Researcher: The surface this minibinder covers is a loop and the neighbouring helices of chorismate mutase from Bacillota.

The target sequence is MDLEEIRKEIDQLDRQIAQLLTRRMECSNEVAAFKKANGLPIYHPQRERQVIEKVRALTKAEYADALENIYNCIMQQSKENQQRLLEKDD

The 94-residue binder starts as SEREKREKAKMYAKYLLEVMEGTEKGIFNSQAIKDAKDVIRKLKGVNAEAYELIKEGLRILKEVAANGGRPTEETKRKIRRLKRKLRKLIEELS

What does that surface offer?

Modeller: The target's loop runs from Gly39 through Leu40, Pro41, Ice42 and Tyr43 to His44, offering nonpolar side chains and backbone hydrogen-bond partners. Its helices add Pro45, Gln46, Arg49, Gln76, Lys79 and Gln83. All structures and outcomes here are computed, not measured.

Researcher: What does N29Y do in the binder's loop?

Modeller: The starting design has no reliable placement on the target, so its contacts, including those of Asn29, are unknown. The variant ranks worse, and its placement is also uncertain.

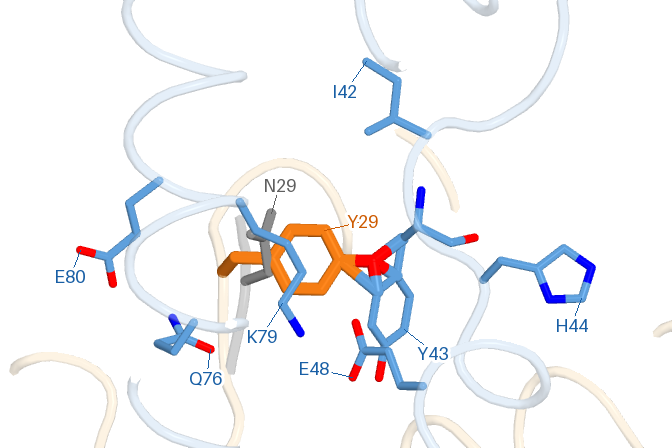
N29Y near target Tyr43, Gln76 and Lys79, with the old binder overlaid on the new pose, the old side chain gray, the new orange and target residues blue. In every panel, a dashed line is a polar contact in that particular model; the text goes by what most predictions agree on, which may be fewer bonds.

Researcher: And E18D, in helix 1?

Modeller: Predicted affinity decreases. Aspartate keeps the charge with less reach, but no dependable structure shows whether that matters.

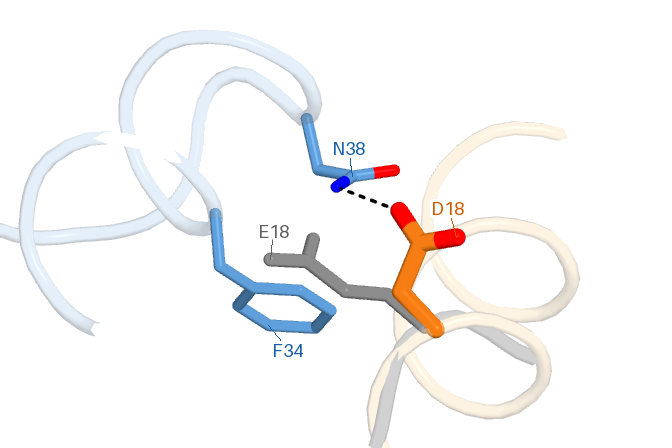
E18D near target Phe34 and Asn38, with the old binder overlaid on the new pose.

Researcher: What about A32L, enlarging a side chain in helix 2?

Modeller: It is predicted to be harmful. Where the leucine sits against the target is unresolved.

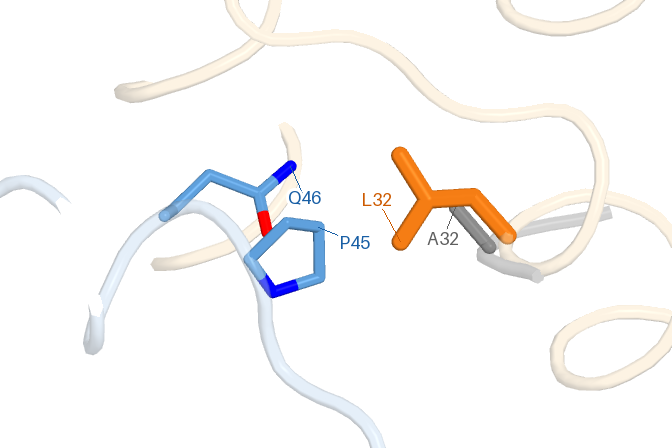
A32L in a similar overlay, near target Pro45 and Gln46.

Researcher: I27T makes the binder's loop more polar. How does it fare?

Modeller: Predicted binding is weaker, with no trustworthy contacts to explain it.

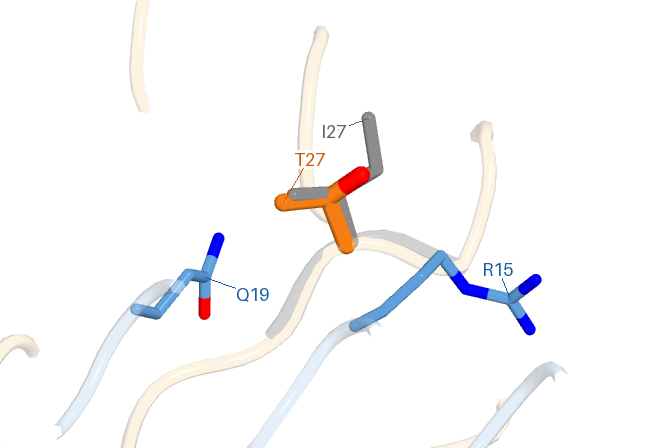
Overlay for I27T, with target Arg15 and Gln19.

Researcher: And Y15F, removing a hydroxyl in helix 1?

Modeller: That ranks worse. The ring remains, but its partners cannot be assigned.

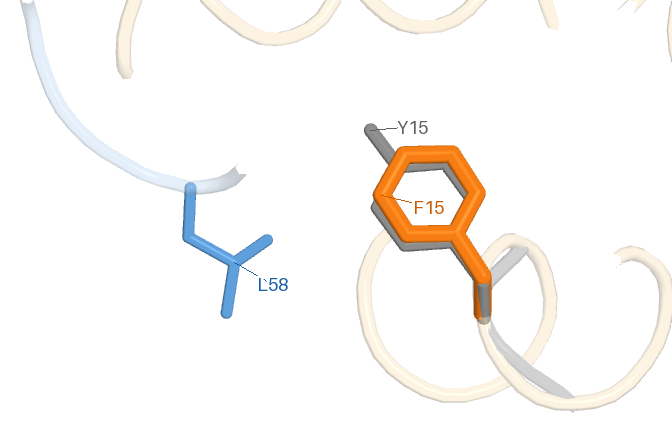
Overlay for Y15F, with target Leu58.

Researcher: What does the smaller ring of Y12H do in that helix?

Modeller: Predicted affinity is lower, and the binder's position stays unsettled.

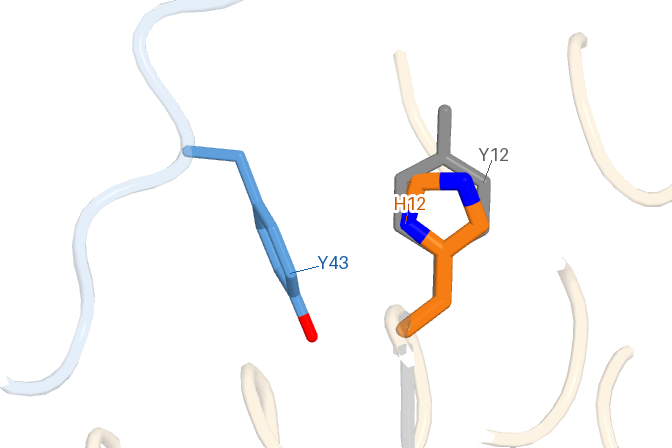
Overlay for Y12H, with target Tyr43.

Researcher: D35N removes a negative charge from helix 2. What follows?

Modeller: It ranks worse, again without a reliable structure. The start remains the best design so far.

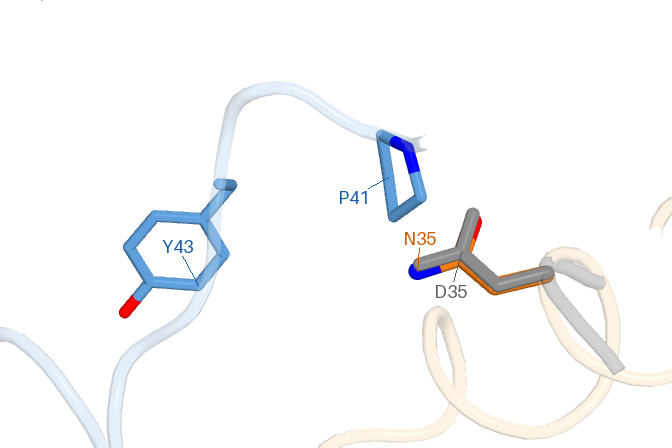
Overlay for D35N, with target Pro41 and Tyr43.

Researcher: And Y15W, enlarging the ring in helix 1?

Modeller: Predicted affinity increases greatly, and the change is carried forward. The binder now has a well-defined placement, with Trp15 lying against target Pro41 and hydrogen-bonding to the backbone of target Tyr43. Indole probably suits this loop by pairing a broad face with a well-placed donor. Phenylalanine has no such donor, and tyrosine holds its own elsewhere.

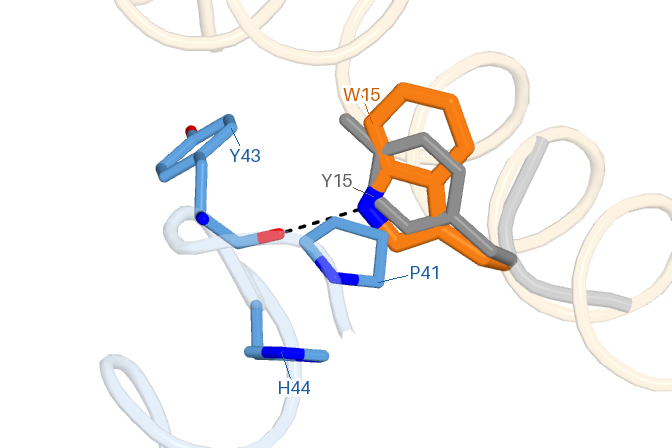
Y15W with target Pro41, Tyr43 and His44.

Researcher: On that design, what does F28L do?

Modeller: Phe28, in the binder's loop, only grazes target Tyr43. The change is predicted to be harmful. Leucine makes no lasting target contact, and binder Tyr12 loses its packing against target Gly39, so the phenyl ring may help position other residues.

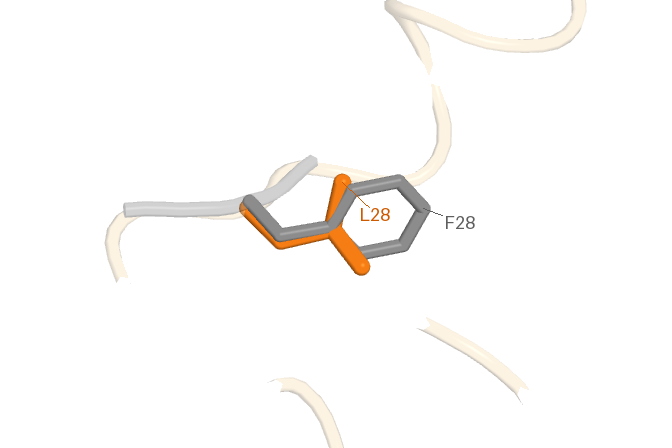
F28L, with no target residue near enough to draw.

Researcher: What about G22F?

Modeller: Gly22, in helix 1, has no consistent contact with the target. With phenylalanine, predicted binding is much stronger, making Y15W/G22F the best design so far. The ring rests against target Pro45, Gln46 and Arg49, probably covering surface that glycine leaves bare. Binder Glu18 stops touching target His44, and binder Lys25 is no longer close to target Arg49, which may ease repulsion between their positive charges.

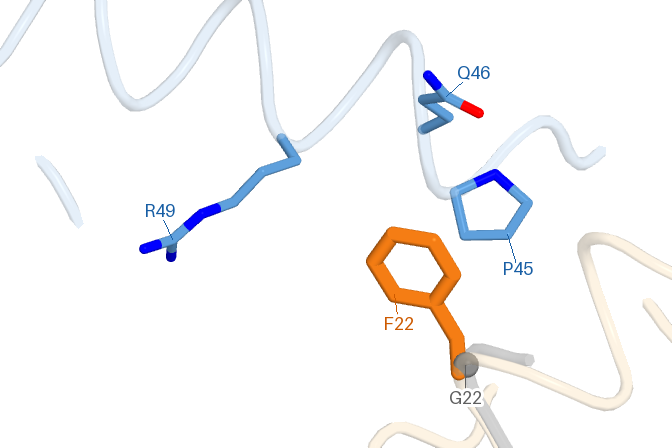
G22F with target Pro45, Gln46 and Arg49.

Researcher: How does Q31E fare in helix 2?

Modeller: Gln31 nestles against target Ile42, Tyr43 and Lys79 and hydrogen-bonds to Gln83. Predicted affinity decreases sharply with glutamate, and the binder's placement becomes uncertain. Despite the nearby lysine, a charge may be costly in this snug site, and the amide's donor is gone.

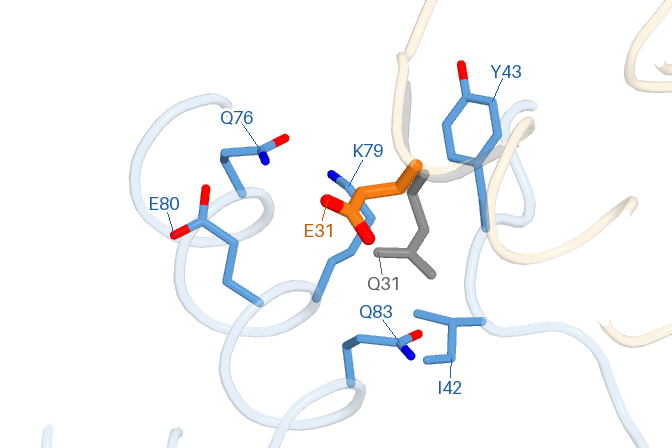
Q31E overlaid on the earlier pose, with target Ile42, Tyr43, Lys79 and Gln83.

Researcher: And Q31K, replacing the same glutamine with a positive charge?

Modeller: It ranks far worse, also without a reliable placement. Since both charges fare poorly, the site seems to favor a neutral amide that can pack and hydrogen-bond at once.

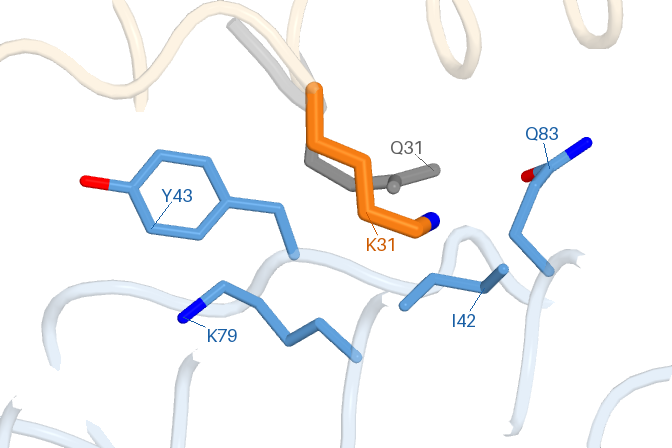
Q31K overlaid on the earlier pose, with target Ile42, Tyr43, Lys79 and Gln83.

Researcher: What happens with N29H in the binder's loop?

Modeller: In the best design so far, Asn29 touches target Tyr43 and hydrogen-bonds to Gln76. Predicted binding is weaker with histidine. It keeps both interactions and adds packing against target Lys79, so the contacts do not explain the decline.

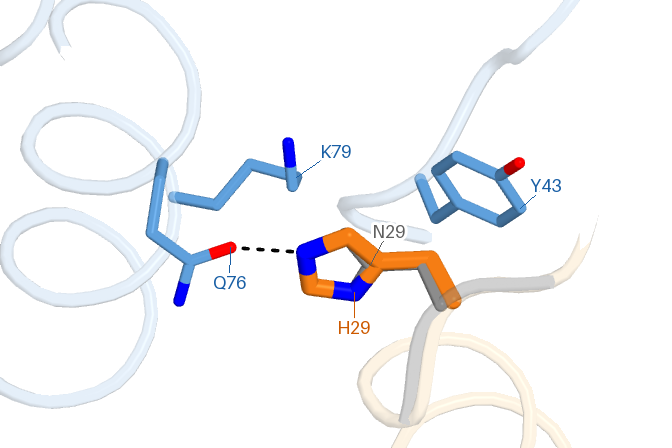
N29H with target Tyr43, Gln76 and Lys79.

Researcher: F22D replaces the ring that covers target Pro45, Gln46 and Arg49. What is the result?

Modeller: Predicted affinity is much lower. Aspartate still touches Pro45 and forms a salt bridge with Arg49, but the wider packing goes, and binder Glu18 loses contact with Pro45. An ion pair apparently cannot replace the ring's coverage.

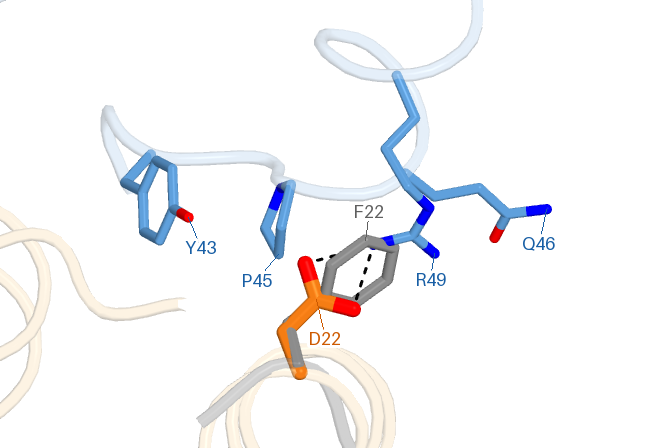
F22D with target Tyr43, Pro45, Gln46 and Arg49.

Researcher: And V19M?

Modeller: Val19, in helix 1, sits against target Pro45. This trial ranks far worse. Methionine reaches target Tyr43 as well as Pro45, so lost contact is not the explanation. Perhaps a long, flexible chain fits less well than compact valine.

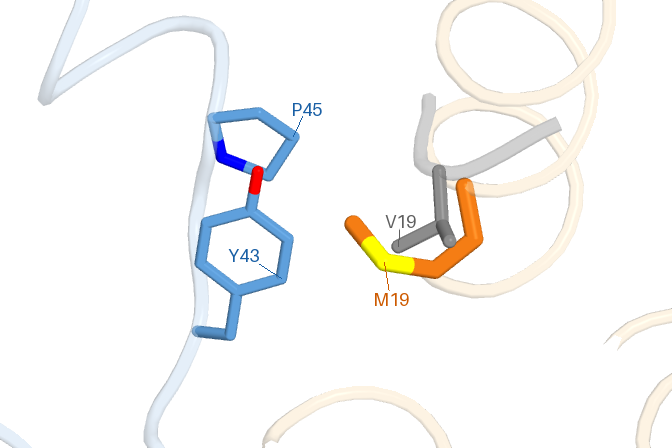
V19M with target Tyr43 and Pro45.

Researcher: What does D35W do?

Modeller: Asp35, in helix 2, touches target Pro41 and Ile42 and hydrogen-bonds to the backbone of Ile42 and Tyr43. The change is predicted to be very harmful, leaving no dependable placement. Tryptophan cannot accept hydrogen bonds as a carboxylate does, and it may crowd the loop.

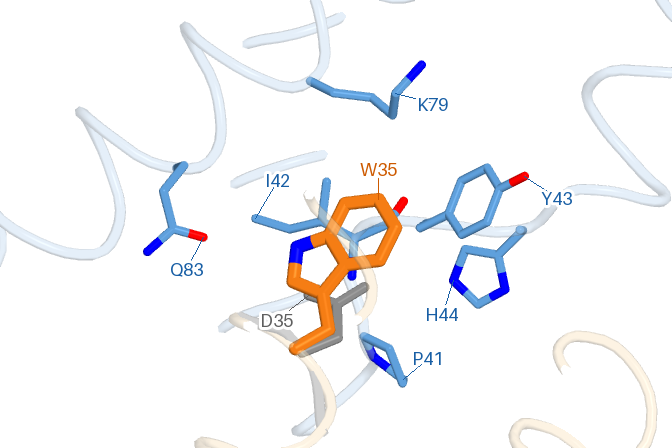
D35W overlaid on the earlier pose, with target Pro41, Ile42 and Tyr43.

Researcher: F22Y adds a hydroxyl to the ring against target Pro45, Gln46 and Arg49. Does that matter?

Modeller: It is predicted to be harmless, ranking about the same, and Phe22 stays. Tyrosine keeps the packing against Pro45 and Gln46 but not Arg49, suggesting that the arginine contact is dispensable.

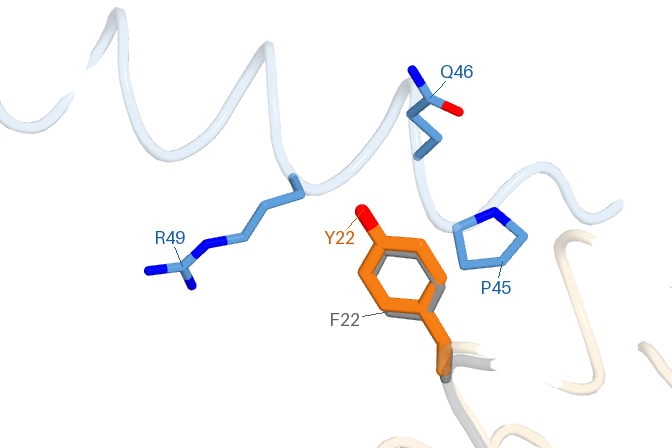
F22Y with target Pro45, Gln46 and Arg49.

Researcher: What about K83M, in helix 4?

Modeller: Binder Lys83 makes no persistent target contact. Predicted affinity is essentially unchanged, and the lysine is kept. Methionine does not engage the target either, which probably explains the indifference.

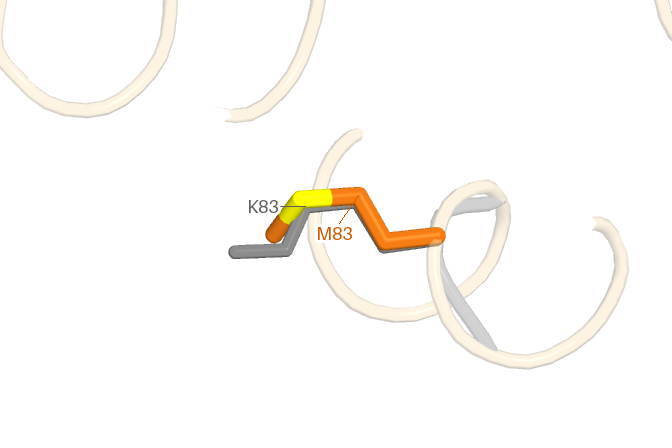
K83M, with no target residue near enough to draw.

Researcher: And D35N on the best design so far, where Asp35 holds the backbone of target Ile42 and Tyr43?

Modeller: Predicted binding is far weaker, and the placement becomes unreliable. Asparagine is nearly the same size, so bulk alone is unlikely to explain this position's sensitivity. The loop's backbone NH groups probably favor a charged group with both oxygens available as acceptors.

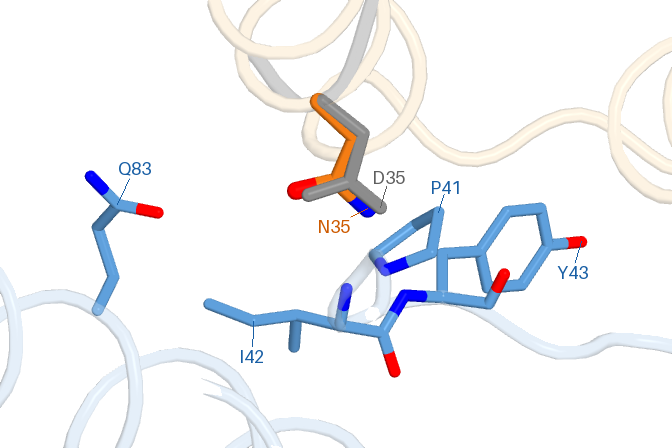
D35N overlaid on the earlier pose, with target Pro41, Ile42, Tyr43 and Gln83.

Researcher: Which design is best overall?

Modeller: Y15W/G22F, which ranks far better than the start and has a confidently predicted interface.

Its sequence is SEREKREKAKMYAKWLLEVMEFTEKGIFNSQAIKDAKDVIRKLKGVNAEAYELIKEGLRILKEVAANGGRPTEETKRKIRRLKRKLRKLIEELS

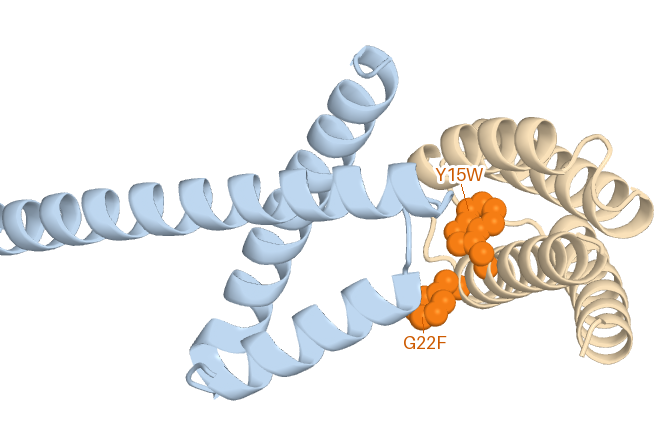
The whole final complex, with the target pale blue, the binder pale orange and the Y15W/G22F side chains as orange spheres.

Researcher: What does this target want from a binder?

Modeller: On binder helix 1, the predictions favor tryptophan at 15 to meet target Pro41 and the Tyr43 backbone, compact valine at 19 against Pro45, and phenylalanine or tyrosine at 22 over Pro45 and Gln46. They also favor specific polar partners: asparagine at 29 for target Gln76, neutral glutamine at 31 for Gln83, and aspartate at 35 for the backbone of Ile42 and Tyr43. Binder Met11, Tyr12, Glu18, Ala32 and Lys34 complete the interface, with Phe28 possibly supporting it.

The predictions argue against a charge at 31, aspartate at 22, methionine at 19, leucine at 28, larger rings at 29 and losing the carboxylate at 35. They favor side chains that match this surface in shape and hydrogen bonding, since an added contact or salt bridge can still come with weaker predicted binding.